The nanobody covered a largely hydrophobic surface of bacterial signal peptidase I, made up of an exposed strand edge, a short helix and the neighbouring loops.

Target: MFPTFKSGQHVLVSRAYWLVGPIKDNDVVVLTDTGPTGYIIKRVMWSAGETVNWKWAPENYDIRKGPFVVPPGCVYVLGDNRPESEDSRKFGPRKVEEILGKVLVR

Starting binder: QVQLVESGGGSVQAGGSLRLSCAASGNTSSLYGMGWFRQAPGKEREGVAALRVGGGSTYYADSVKGRFTVSLDNAKNTVYLQMNSLKPEDTALYYCAALLLGPLPSSGIIFSRVYWGQGTQVTVSA

Co-folded model of the target and the binder:
Amino acid sequence: MFPTFKSGQHVLVSRAYWLVGPIKDNDVVVLTDTGPTGYIIKRVMWSAGETVNWKWAPENYDIRKGPFVVPPGCVYVLGDNRPESEDSRKFGPRKVEEILGKVLVR
Amino acid sequence: QVQLVESGGGSVQAGGSLRLSCAASGNTSSLYGMGWFRQAPGKEREGVAALRVGGGSTYYADSVKGRFTVSLDNAKNTVYLQMNSLKPEDTALYYCAALLLGPLPSSGIIFSRVYWGQGTQVTVSA
């Protein structure tokens, strides 16, 4: 998603939620992943109990079952570069335990 | 490396007051925030109060709202916890915590680091 790291660039990440606040919609998070780096960086778009906009529902979701609701203990994430991103549209919601932290906004 | 030194603990009767201090020293250039946690015997450590360097949000545990006040002296990197109307259930070892943004490599992901003090005992007798 975000970091193409150039010399001197940093992405600051914290899981000290007691200070930086709980994870909420529109936060950017680092998640564990099975890829080469072991992480991915995505934006939380919907949290547990929220209804995912039909436009962004999982690619194989049967809309005749009604709206897609994020399961308990999960978040639904998208990459900011929507067309190029592999995100919850592909791999579904992710458990909050897979979140290594949220990116701090300067 | 950051060192945290707590002070101000002690014994007091219920209804009394204490003021805890925690000074951060060493390389504090990346200090992001400070706070207080406590742990009573046989219980898990719980957050009490915290605030961000440079202003912004403060946090208080529900059990201490209205009785405890956290404040920060930015010039001294010292956090204070003013504890009023103390109750026996406030008895615990109180820990200072500091959140630093880690050492900056040339590029990449930097996870924050939490530093802990050794704790100062607060005992509130009925």

Numbering is sequential along each chain, with no antibody scheme. The binder's CDR3 made backbone hydrogen bonds to target V11 and V13, while binder F37, A50 and A97 packed around target W18. All structures and outcomes here were computed predictions, not measurements. Each candidate carried substitutions in the best binder so far, called the reference.

## Candidate 1: L99→G

Binder L99 contacted target A16, W18 and L19. The glycine variant's predicted binding fell far below the reference's. No reliable pose emerged, perhaps because glycine removed hydrophobic packing and loosened CDR3.

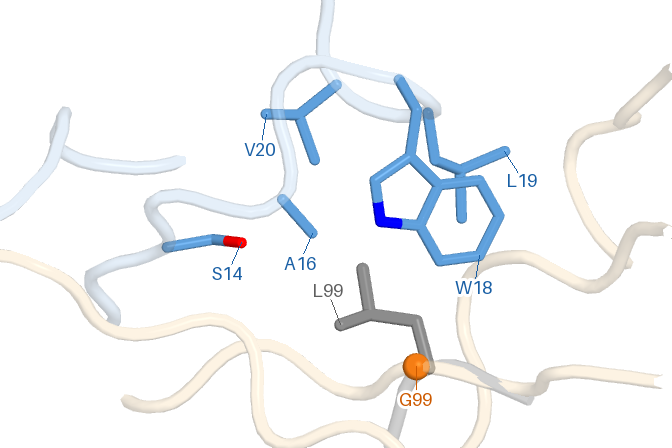
L99→G laid onto the earlier pose near target A16, W18 and L19, with the old side chain gray, the new orange and target residues blue. Here and below, any dashes link polar atoms that lie close in one sampled model; only those that persist from model to model count as bonds in the text.

## Candidate 2: I110→E

Binder I110 lay against target H10 and L12, its backbone bonded to V11 and V13. With glutamate, the target was predicted to be held more tightly, and this became the reference. The backbone bonds and L12 contact survived, and binder I109 gained target V11. A polar side chain may have suited a partly exposed position.

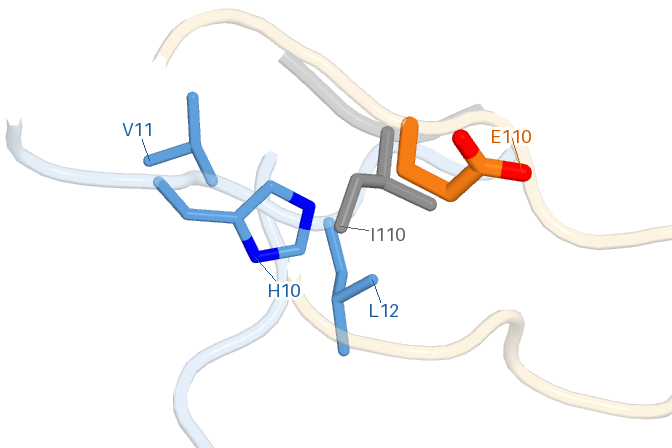
I110→E beside target H10, V11 and L12.

## Candidate 3: S112→R

Binder S112 hydrogen-bonded to target S14 and the V13 backbone. The variant lost predicted affinity. Arginine kept the backbone bond and reached target L12 but gave up S14, while binder L99 lost target A16 and W18, suggesting that the added bulk shifted the loop.

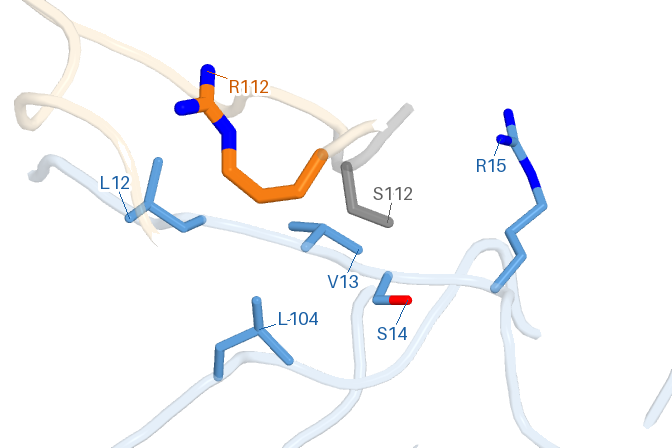
S112→R beside target L12, V13 and S14.

## Candidate 4: L99→F

Phenylalanine replaced the leucine facing target A16, W18 and L19. Modelled binding strength shrank sharply, and the complex could not be placed reliably. Since glycine also fared badly, the site probably needed an intermediate size.

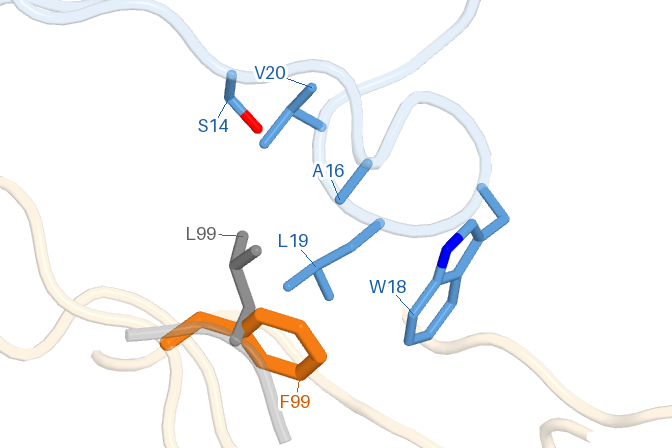
L99→F near target A16, W18 and L19.

## Candidate 5: Y59→F

Binder Y59, in CDR2, only grazed target W18. The variant's predicted binding paralleled that of the reference, which was retained. Phenylalanine made the same marginal contact, so the hydroxyl apparently mattered little in this setting.

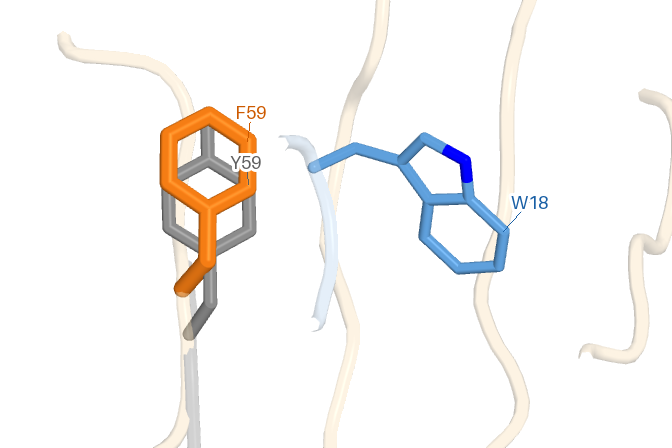
Y59→F beside target W18.

## Candidate 6: G35→A, P105→L, S112→M

Binder G35 brushed target W18, P105 rested on target H10, and S112 bonded to target V13 and S14. With these substitutions, the target was expected to be held far more weakly. No dependable pose remained. All three added bulk, but none could be blamed individually.

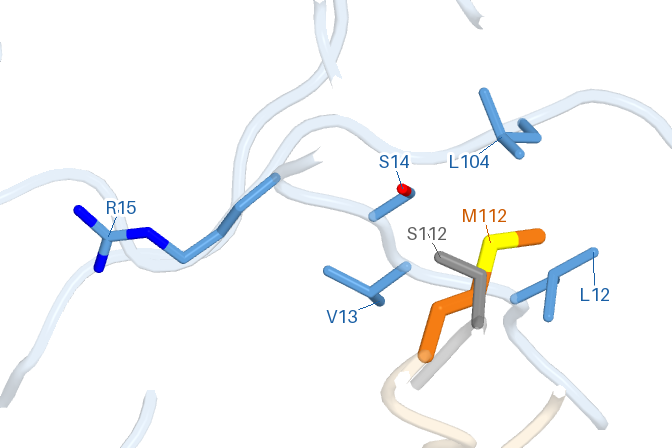
S112→M near target L12, V13 and S14.

## Candidate 7: G55→D, P103→R, R113→E

Binder P103 skimmed target L12, while G55 and R113 had no stable partner. The variant lost computed affinity. None of the new side chains engaged the target, and binder Y59 replaced R52 against target L19. The contacts did not explain the decline.

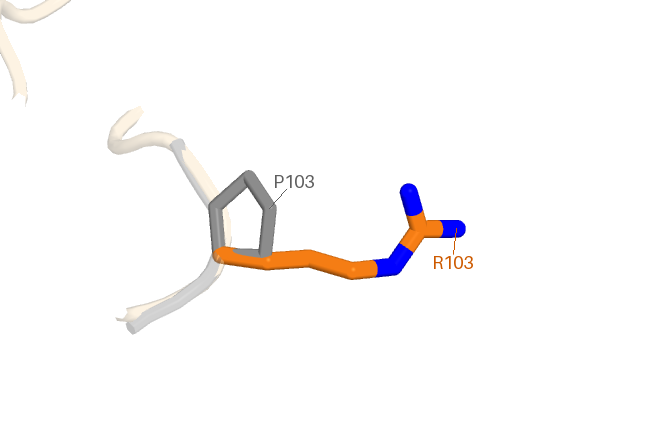
P103→R, with no target residue close enough to draw.

## Candidate 8: S112→H

Histidine replaced the serine bonded to target V13 and S14. Predicted binding strength dropped steeply, leaving no trustworthy pose. A rigid ring was probably harder to accommodate beside the paired strands than flexible arginine.

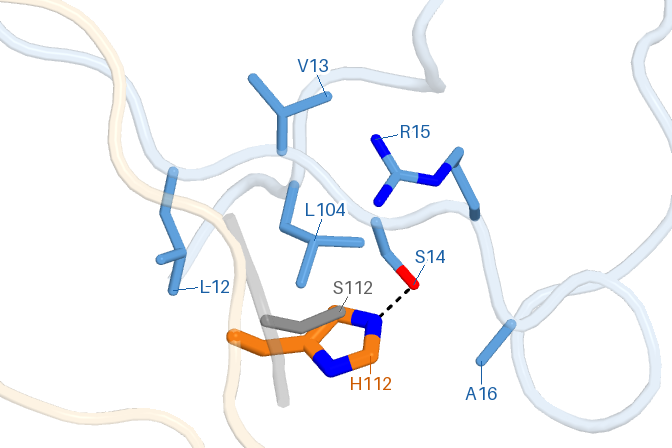
S112→H near target V13, S14 and R15.

## Candidate 9: P105→N, S107→W, S112→R

Binder P105 contacted target H10, S107 grazed target G8, Q9 and H10, and S112 bonded to target V13 and S14. In modelled binding, the variant greatly underperformed the reference and had no convincing pose. Arginine alone had cost less, so the other substitutions likely added to the damage.

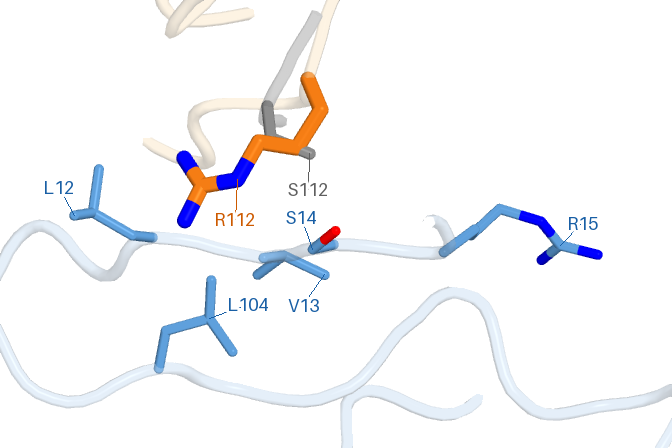
S112→R near target L12, V13 and S14.

## Candidate 10: G33→S, Y59→F, I109→F

Binder G33, in CDR1, brushed target L19, Y59 brushed target W18, and I109 sat among target V11, V13, V30 and Y39. With all three substitutions, the target was predicted to be held far more tightly, making this the reference.

Binder S33 packed against target L19 and hydrogen-bonded to its backbone, F59 covered target V20, G21 and P22, and F109 additionally reached target L100. Binder L31 and Y32 gained hydrogen bonds to target R106 and V105, respectively. A fuller hydrophobic pocket and better-seated CDR1 and CDR2 loops plausibly contributed, though no substitution could take sole credit.

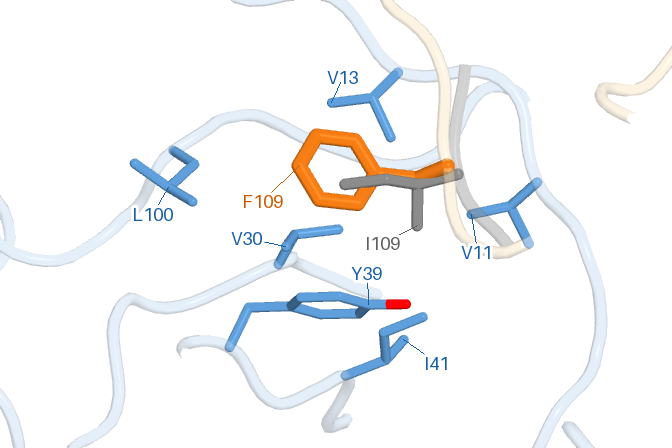
I109→F among target V11, V13, V30, Y39 and L100.

## Candidate 11: F59→Y, L100→F, P105→S

Binder F59 covered target V20 to P22, binder L100 had no steady partner, and P105 lay along target H10 to L12. The variant lost much of its predicted affinity. Y59 merely grazed target W18, F100 stayed unengaged, and S105 kept only a backbone bond to target H10. Lost packing at 59 and 105 was a likely cause.

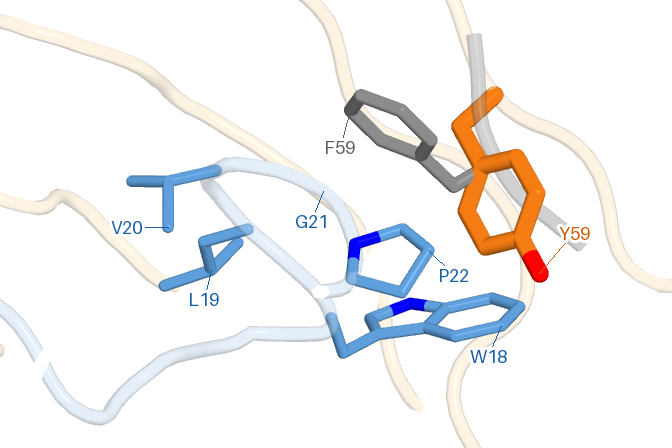
F59→Y near target W18, V20, G21 and P22.

## Candidate 12: F59→Y, F109→I, E110→I

Binder F59 contacted target V20 to P22, F109 filled the pocket, and E110 paired with target V11 and V13. Computed binding strength shrank greatly, with no reliable pose. Only S33 still differed from the start, so it apparently could not sustain the earlier gain alone.

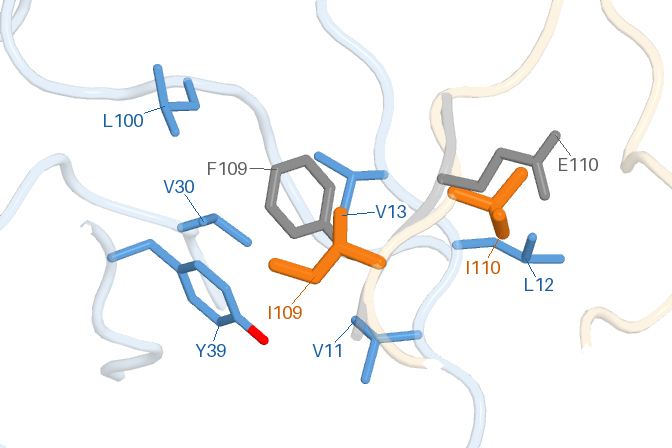
F109→I and E110→I near target V11, L12, V13 and Y39.

## Candidate 13: L101→V, G102→H, P103→G

Binder L101 touched target L12, L104 and R106, while G102 and P103 skimmed target L12. The variant's predicted binding trailed the reference's by a wide margin. V101 reached only target L12, and H102 and G103 made no lasting contact. Shorter reach and altered loop geometry may both have hurt.

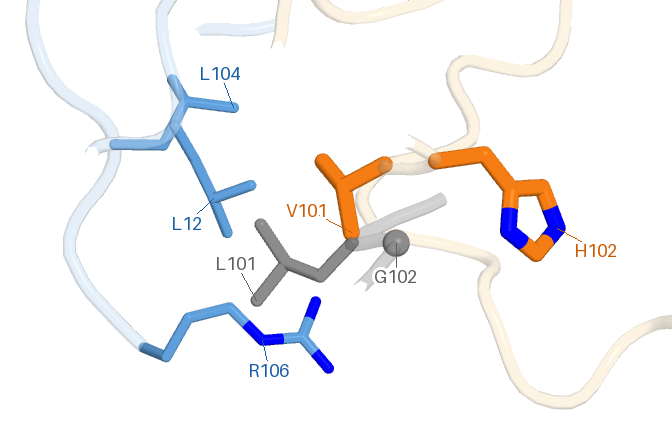
L101→V and G102→H near target L12, L104 and R106.

## Candidate 14: F111→L

Binder F111 leaned on target V13 and R15. With leucine, the target was expected to be held more weakly. Both contacts remained, although binder L99 lost target L19. The smaller side chain perhaps covered the same surface less fully.

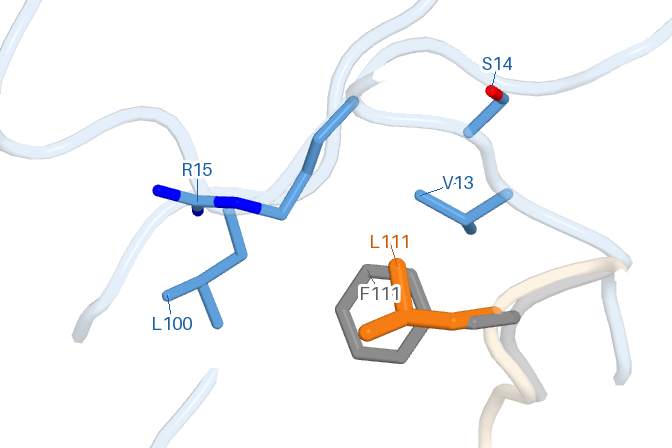
F111→L beside target V13 and R15.

## Candidate 15: G102→L, P103→K, F109→I

Binder G102 and P103 lightly touched target L12, and F109 occupied the pocket. The variant suffered a large loss of predicted affinity and had no credible pose. Loop strain or poorer pocket filling could have been responsible.

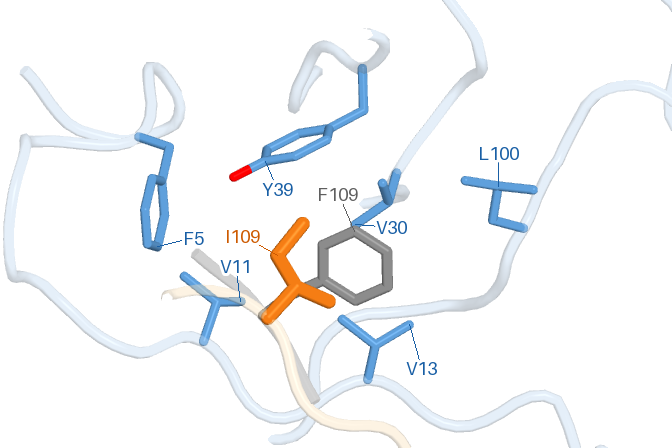
F109→I near target V11, V13, V30 and Y39.

## Candidate 16: F109→Y

Binder F109 contacted target V11, V13, V30, Y39 and L100. Modelled binding strength persisted at about the same level, and the reference stood. Tyrosine kept all these partners, suggesting that the pocket tolerated a hydroxyl on the ring.

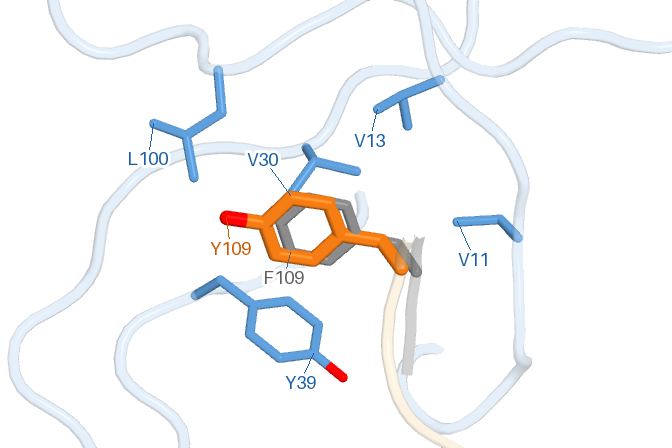
F109→Y among target V11, V13, V30, Y39 and L100.

## Candidate 17: L99→V, G102→S, P105→S

Binder L99 now touched target L19 and L104, G102 grazed target L12, and P105 lined target H10 to L12. The variant's predicted binding underperformed the reference's. V99 contacted target L19 and V20, S102 stayed marginal, and S105 disengaged. Binder A97 and W116 also lost target W18, so reduced packing on both strand and helix may have explained the decline.

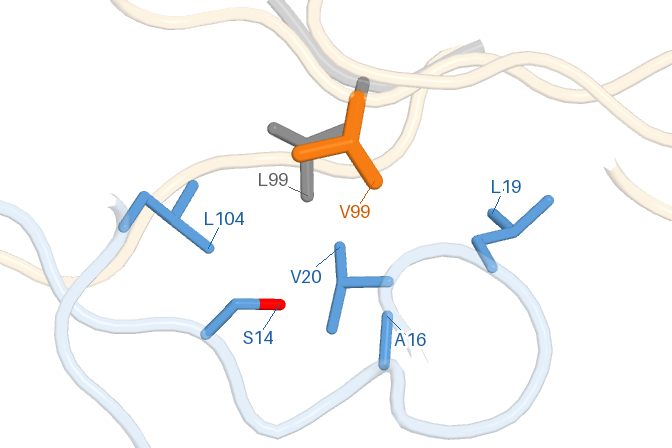
L99→V near target L19, V20 and L104.

## What the predictions favored

The best design was candidate 10, carrying G33→S, Y59→F, I109→F and I110→E. Its predicted binding was far better than the starting binder's, with moderate confidence in the modelled interface.

Final binder: QVQLVESGGGSVQAGGSLRLSCAASGNTSSLYSMGWFRQAPGKEREGVAALRVGGGSTFYADSVKGRFTVSLDNAKNTVYLQMNSLKPEDTALYYCAALLLGPLPSSGFEFSRVYWGQGTQVTVSA

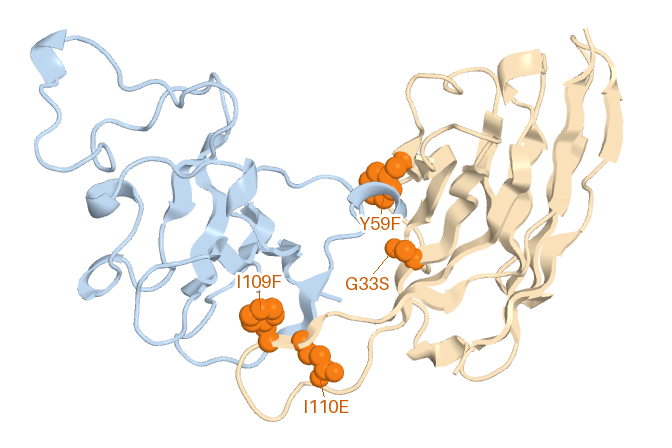
The final complex, with the target pale blue, the binder pale orange and the substituted side chains as orange spheres.

The predictions favored a binder whose residues 108 to 112 paired backbone to backbone with target V11 and V13. Along that stretch, they preferred an aromatic F or Y at 109 for the hydrophobic pocket, glutamate over isoleucine at 110, phenylalanine over leucine at 111, and a small serine at 112.

Around the target's helix and adjoining loop, they favored a medium-sized leucine at binder 99, with S33 and F59 supported only in combination with F109. Binder L101 and P105 also looked worth keeping for their packing, though that evidence came from grouped substitutions. The changes to avoid were bulk at 112, glycine or phenylalanine at 99 and, less certainly, remodelling of the loop from 101 to 105.